The target was a largely helical sequence from a glycosyltransferase family 1 protein, possibly a single domain of it. Its binding site combined helical surfaces with neighboring loops, and the binder was an antibody Fv.

Target sequence: MFEEKLDALAQMMAEHMAAPFPPGFRGLSIAGRDMVLLDADSYAYAAVVLEGPLEERRRAGLSRLTEAFEKVLPAIGDEYGAKYYTHVRDMAVLAAEIETLRDK

Starting Fv: VH: QVQLVQSGAEVKKPGASVKVSCKAFGYTFTSSAIHWVRQAPGQGLEWVGWIDPGDGLTNYAQKFQGRVTMTRDTSISTAYMELSRLRSDDTAVYYCARTYGPLPFFDIWGQGTMVTVSS VL: DIQMTQSPSSVSASVGDRVTIACRASESSLSSLNWYQQRPGKAPQLLIYAVLFLQSGVPSRFSGSGSGTDFTLTINSLQPEDFATYYCQQYSNGRWTFGGGTKLEIK

Folding the sequences together gives this model.
Amino acid sequence: MFEEKLDALAQMMAEHMAAPFPPGFRGLSIAGRDMVLLDADSYAYAAVVLEGPLEERRRAGLSRLTEAFEKVLPAIGDEYGAKYYTHVRDMAVLAAEIETLRDK
Amino acid sequence: QVQLVQSGAEVKKPGASVKVSCKAFGYTFTSSAIHWVRQAPGQGLEWVGWIDPGDGLTNYAQKFQGRVTMTRDTSISTAYMELSRLRSDDTAVYYCARTYGPLPFFDIWGQGTMVTVSS
Amino acid sequence: DIQMTQSPSSVSASVGDRVTIACRASESSLSSLNWYQQRPGKAPQLLIYAVLFLQSGVPSRFSGSGSGTDFTLTINSLQPEDFATYYCQQYSNGRWTFGGGTKLEIK
Repeated sequence: MFEEKLDALAQMMAEHMAAPFPPGFRGLSIAGRDMVLLDADSYAYAAVVLEGPLEERRRAGLSRLTEAFEKVLPAIGDEYGAKYYTHVRDMAVLAAEIETLRDK
Repeated sequence: QVQLVQSGAEVKKPGASVKVSCKAFGYTFTSSAIHWVRQAPGQGLEWVGWIDPGDGLTNYAQKFQGRVTMTRDTSISTAYMELSRLRSDDTAVYYCARTYGPLPFFDIWGQGTMVTVSS
Repeated sequence: DIQMTQSPSSVSASVGDRVTIACRASESSLSSLNWYQQRPGKAPQLLIYAVLFLQSGVPSRFSGSGSGTDFTLTINSLQPEDFATYYCQQYSNGRWTFGGGTKLEIK
């Protein structure tokens, strides 16, 4: 249910912060996305969602963010980079799922 | 306790070089980038650049390209910033700071190192 | 390139007042805008990250808001320890940029 998804999101955020940032990705752009910002925005949206519902304009931003991974992930050649950003994508997607449930 | 401790104040003549150190305590040194930020007396904050201690890669603000070199020694958890061809307007407090994991902001700052350039 | 503008450059206020500091930036990303407090003679300290979030240990009288290019830091019910200089900071395209600062002084 709702609480289980929130607990899972919090766990994913903790796992994310424990993982080392991929070497060579600081300052890199892939598929038009700054990789530091893609990471940080996903974390920030997850943090907001844990505290409560997103404002309407932020929901649109979260939706665009989750869509960005469709082009970004296939373009990552580095094995660890791909694993790292798959977790970031999954975190953002779970945040979006929680927001969809809040819309009823 | 997580902290960054910097080397002591320096007085230099124009044309000289200065090398400031920043030693990390209480966390895995290679897990966060070290940034350098300076502040001239009575002025605001100015970003100089970063070093990633994990791979040694650097990125410098355009204003400092060709005059700044950032290095690290992972065996002693220490980052360095060297600024060459000093001018009087390089007089400032130089701070090191780390990012919070992957996030683009500085959660821990060193105490600052005053560098005075005078003729 | 693109400069951050921060206003006012200084403000005079009394203990208990409400103060708002503005920052105009070139990017609208959620995580790109952060705030720091610098007390006289001290290093800056992170106050607010990603527009909205208080750093651990920061009192709830501080808040951040904004979107697009316009961001604010608000301090409700000023305390004596709040008299300091405040900086906004933006990350964009591999660059870290600070606003010019706002000095908050006792009236």

Residues were numbered sequentially along each chain, not by an antibody scheme. All structures and binding effects were computed rather than measured. In the starting model, the heavy chain met target G24 and R26 and laid CDR-H3 across M17, F21 and the helix around A40. The light chain covered target residues from D34 to V48 and reached R58. Each variant was built from and compared with the reference, the best design up to that point.

## Variant 1

Heavy-chain P102M replaced a CDR-H3 proline lying against target M17, F21 and D39. Light-chain Y91H replaced a CDR-L3 tyrosine that hydrogen-bonded to target D34 and contacted V36 and L37. Relative to the reference, the pair was predicted to strongly disfavor complex formation. The complex could not be modelled reliably, so no contacts explained the loss, and the starting design was kept.

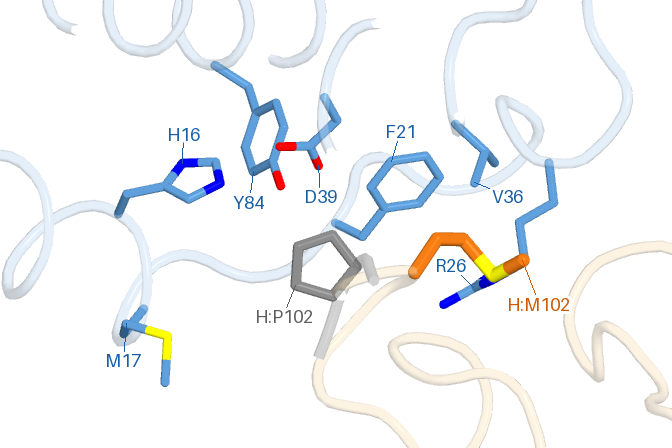
Heavy-chain P102M near target M17, F21 and D39, with the old side chain gray, the new one orange and target residues blue. Here and below, any dashes link polar atoms that lie close in one sampled model; some don't hold up in repeat predictions, and the text doesn't count them.

## Variant 2

Light-chain V51T changed a CDR-L2 valine that only grazed target R58. Its predicted binding was judged better, and it became the reference. The threonine made no persistent target contact, but the backbone of light-chain framework residue G66 gained a hydrogen bond to target R57. The benefit may therefore have been indirect, through a small adjustment of the nearby framework.

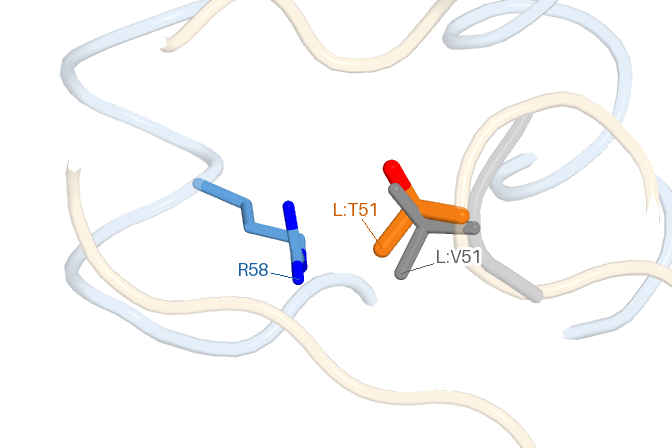
Light-chain V51T beside target R58.

## Variant 3

Heavy-chain G101K altered a CDR-H3 glycine in marginal contact with target M17 and R26, while light-chain F53D replaced a CDR-L2 ring resting on target A47 and V48. The binder was predicted to bind far less readily. The lysine hydrogen-bonded to target R26, Y84 and the H16 and A19 backbones, whereas the aspartate scarcely reached V48. Exchanging an aromatic ring for a charge beside a nonpolar patch plausibly outweighed those gains, although the mutations were not separated.

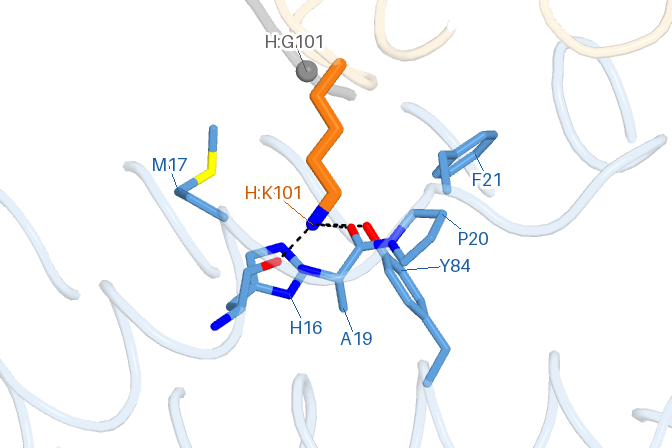
Heavy-chain G101K with target H16, M17, A19 and Y84.

## Variant 4

Heavy-chain A33M in CDR-H1 and W50Q in CDR-H2 changed two residues that lay against target R26. Together they appeared in the model to strongly disfavor complex formation. Methionine kept its contact, glutamine did not, and heavy-chain D52 lost its salt bridge to R26. The flat tryptophan ring may have helped hold the arginine in position for that charge pairing.

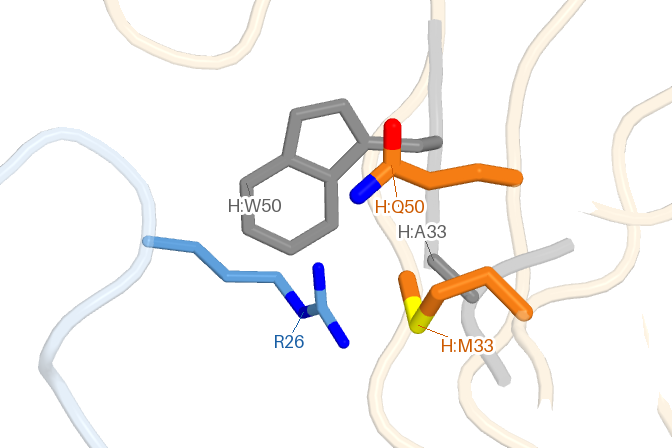
Heavy-chain A33M and W50Q around target R26.

## Variant 5

Light-chain S29R and L30F altered CDR-L1, where the serine hydrogen-bonded to target D41 and the leucine sat on A44 and Y45. Predicted binding was judged much worse. Arginine found no lasting partner, phenylalanine lay against D41 instead, and light-chain S31 lost its backbone-mediated bonds to D41. The larger side chains probably unseated the loop from the helix.

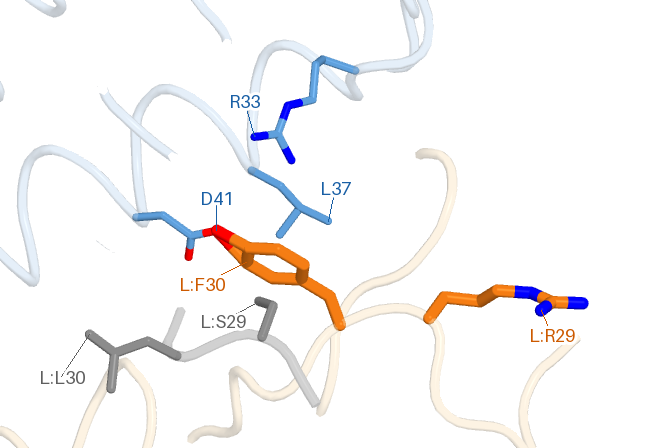
Light-chain S29R and L30F near target R33, L37 and D41, with the old binder laid onto the new pose.

## Variant 6

Heavy-chain W50Q and light-chain L30Q replaced the tryptophan against target R26 and the leucine against A44 and Y45. The binder was expected to bind much less readily. Its pose shifted, both glutamines made only glancing contacts, and heavy-chain A33 left R26. Flexible polar side chains apparently could not replace the packing in these two regions, though the share of each was unresolved.

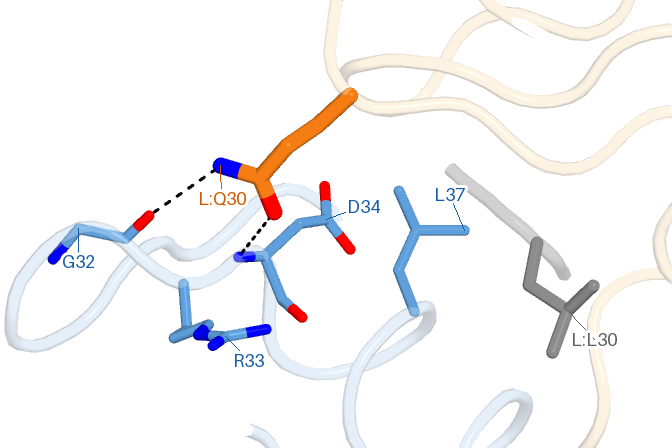
Light-chain L30Q near target G32, D34 and L37, with the old binder laid onto the new pose.

## Variant 7

Light-chain L30V shortened the side chain on target A44 and Y45, and light-chain Y91W enlarged the ring on target D34, V36 and L37. The combination was computed to strongly disfavor complex formation. Tryptophan preserved the tyrosine's contacts and added target G27, but valine lost A44 and Y45, and light-chain G66 lost its bonds to target R57 and R58. The shorter reach of valine seemed the likelier cause.

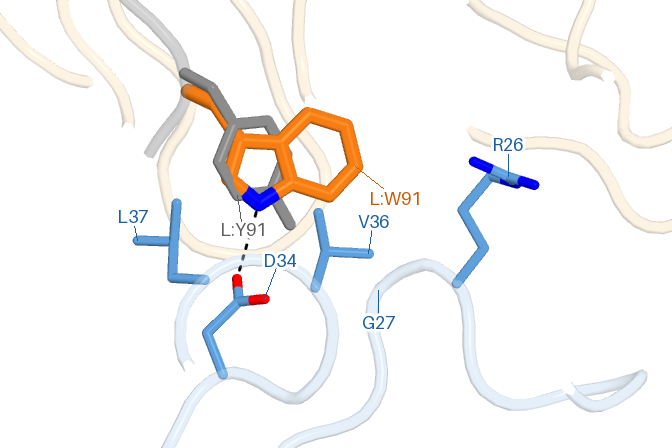
Light-chain Y91W with target G27, D34, V36 and L37.

## Variant 8

Light-chain L30Y alone replaced the leucine on target A44 and Y45. Against the reference, its modelled binding was judged far worse. Tyrosine left that patch and merely brushed target R58, while light-chain S31 lost its backbone-mediated bonds to target D41. This single mutation suggested that a large, polar ring fitted the patch poorly and disturbed the neighboring backbone.

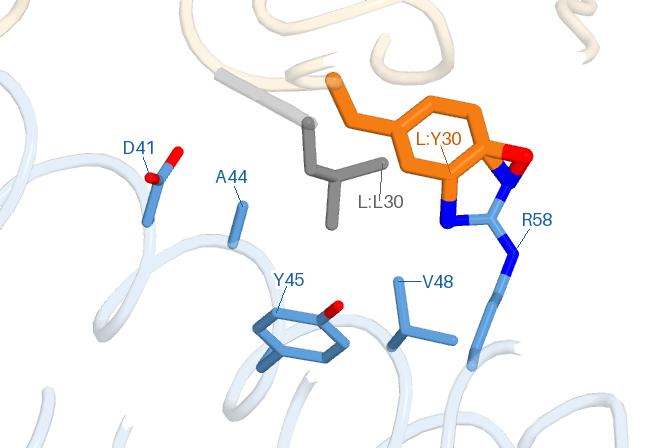
Light-chain L30Y with target D41, A44, Y45 and R58.

## Variant 9

Light-chain S31V replaced a CDR-L1 serine that nestled against target A40 and D41 and bonded to D41 through both side chain and backbone. The binder was predicted to engage the target far less readily. Valine touched target L37 and D41 without hydrogen bonds, and light-chain L30 lost target A44. A branched side chain was probably too bulky for so close an approach to the helix.

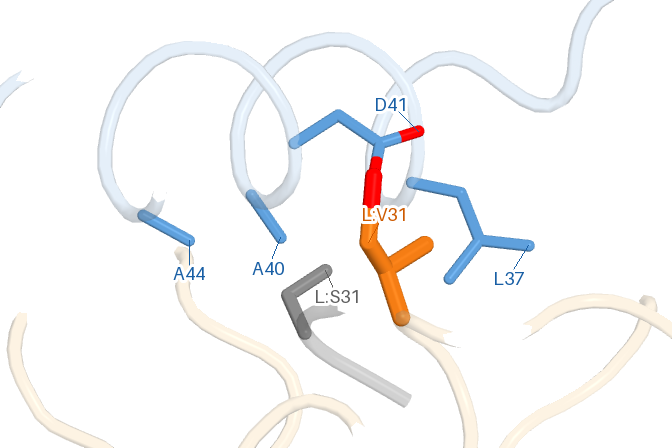
Light-chain S31V with target L37, A40, D41 and A44.

## Variant 10

Heavy-chain P102L changed the proline on target M17, F21 and D39. Relative to the reference, it was predicted to greatly disfavor complex formation. Leucine retained F21 and D39, gave up M17, and added H16 and A40. These contacts did not account for so large a decline.

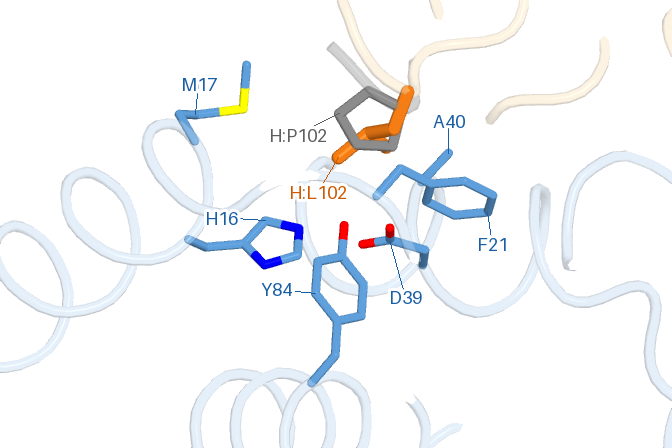
Heavy-chain P102L with target H16, M17, F21, D39 and A40.

## Variant 11

Heavy-chain L103Y replaced a CDR-H3 leucine touching target M17, A40 and Y43, and light-chain S31F replaced the serine bonded to target D41. Computed binding was judged much worse. Tyrosine kept the leucine's partners and hydrogen-bonded to target H16, but phenylalanine contacted A44 and made none of the D41 bonds. Bulk at light-chain position 31 was again the likely problem, although the tyrosine may have contributed.

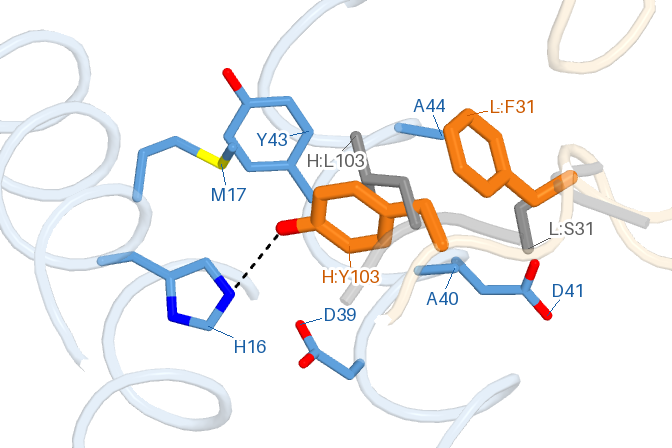
Heavy-chain L103Y and light-chain S31F with target H16, A40, D41, Y43 and A44.

## Variant 12

Heavy-chain G101K replaced the glycine that skimmed target M17 and R26, and light-chain S31A removed the hydroxyl from the serine at target A40 and D41. The binder was predicted to bind more readily, and both mutations joined light-chain V51T in the reference. Lysine lay against target M17 and hydrogen-bonded to Y84 and the H16 and A19 backbones. Alanine kept the close packing and its own backbone bond to D41. The lysine's amino group, well suited to backbone carbonyls, plausibly supplied the gain, but neither mutation was tested alone.

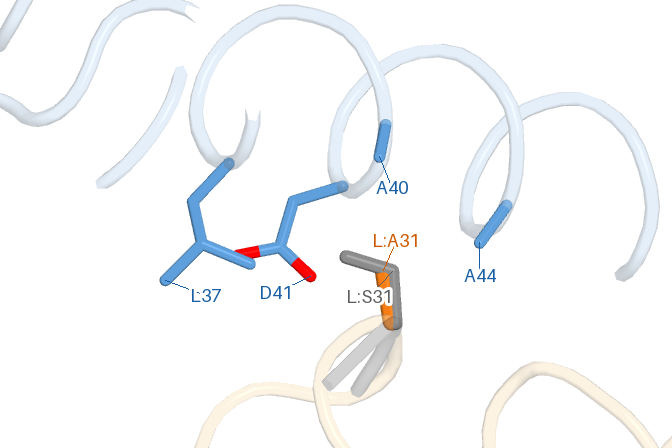
Light-chain S31A with target L37, A40, D41 and A44.

## Variant 13

Heavy-chain T99Y and P104K altered CDR-H3, where the threonine lightly touched target R26 and the proline rested on A40. The pair was predicted to strongly disfavor complex formation, and no dependable binding geometry emerged. Crowding by the tyrosine or a charge placed against nonpolar A40 could have been responsible, but there were no contacts to support either explanation.

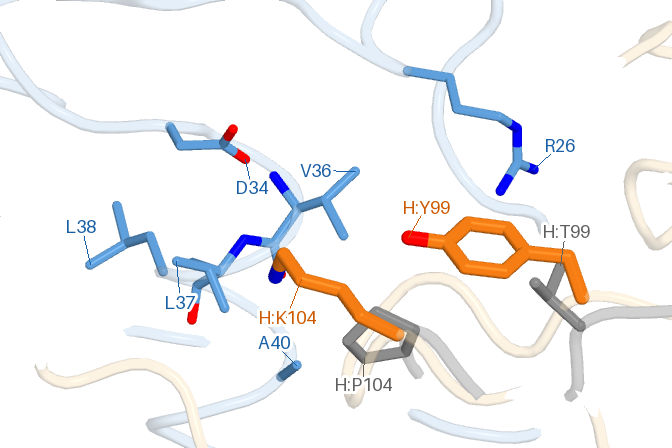
Heavy-chain T99Y and P104K near target R26, V36 and A40, with the variant laid onto the earlier design's pose.

## Variant 14

Heavy-chain P102F and P104V replaced two prolines, the first then touching target F21 and D39 and the second A40. Predicted binding was judged better, and this variant became the reference. Phenylalanine spread across target H16, M17, F21, D39, A40 and Y43, while valine kept A40. Heavy-chain K101 traded its bonds to target H16 and Y84 for bonds to the M17 and A18 backbones. The broad ring likely filled the space between these target segments well, though valine may have helped it fit.

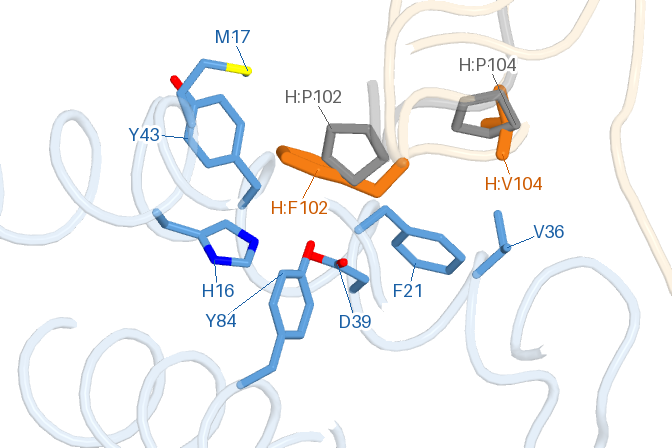
Heavy-chain P102F and P104V with target H16, M17, F21, D39 and Y43.

## Variant 15

Heavy-chain S31A changed a CDR-H1 serine at the fringe of target R26. Light-chain L30I changed the leucine that sat on target A44 and Y45 and bonded through its backbone to D41. The binder was expected to bind about as before, so the reference was kept. Alanine had no consistent contact, and isoleucine retained Y45 and the D41 bond but not A44. An aliphatic side chain of leucine's size appeared to be tolerated.

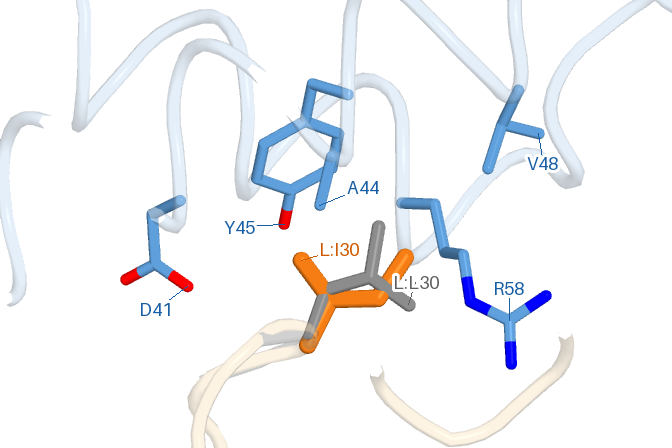
Light-chain L30I with target D41, A44 and Y45.

## Variant 16

Heavy-chain G54V altered a CDR-H2 glycine without regular target contact, and light-chain L30I again replaced the leucine at target D41, A44 and Y45. The pair was predicted to leave complex formation essentially unaffected and was not carried forward. Valine reached target P23 and isoleucine touched D41 and Y45, but heavy-chain L57 lost target G24 and light-chain Y91 lost target V36. The gains and losses may have cancelled.

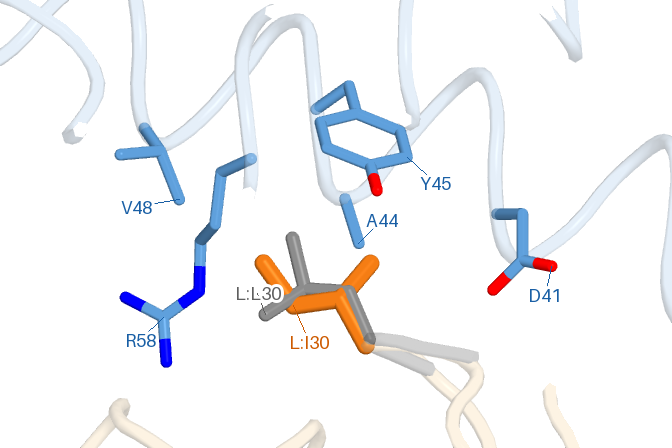
Light-chain L30I with target D41, Y45 and V48.

## The resulting design

Variant 14 was the best design overall, with predicted binding far better than that of the starting Fv. It carried heavy-chain G101K, P102F and P104V, together with light-chain S31A and V51T.

Final Fv: VH: QVQLVQSGAEVKKPGASVKVSCKAFGYTFTSSAIHWVRQAPGQGLEWVGWIDPGDGLTNYAQKFQGRVTMTRDTSISTAYMELSRLRSDDTAVYYCARTYKFLVFFDIWGQGTMVTVSS VL: DIQMTQSPSSVSASVGDRVTIACRASESSLASLNWYQQRPGKAPQLLIYATLFLQSGVPSRFSGSGSGTDFTLTINSLQPEDFATYYCQQYSNGRWTFGGGTKLEIK

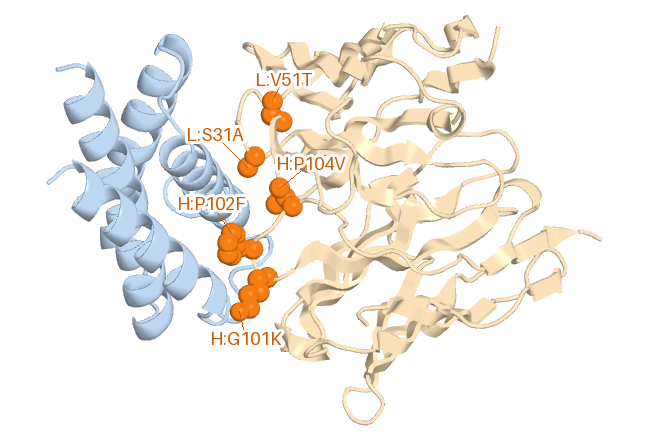
The final complex, with the target pale blue, the binder pale orange and side chains that differ from the start as orange spheres.

On the heavy chain, the predictions favored a CDR-H3 combining lysine at 101 to bond with the target backbone near M17, phenylalanine at 102 to span M17, F21 and Y43, and a compact nonpolar residue at 104 over A40. Leucine at 102 fared poorly, so hydrophobicity alone seemed insufficient. They also favored retaining heavy-chain A33, W50 and D52, which gave target R26 both packing and an opposite charge.

On the light chain, the predictions favored leucine or isoleucine at 30 against target Y45, and serine or alanine at 31, small enough to let the backbone bond to target D41. The best designs also had threonine at light-chain 51 and kept light-chain F53 on target A47 and V48 and light-chain Y91 at target D34. The clearest changes to avoid were tyrosine at light-chain 30 and valine at 31. Paired mutations further argued against shorter, polar or aromatic residues at light-chain 30, a ring at 31 and a negative charge at 53.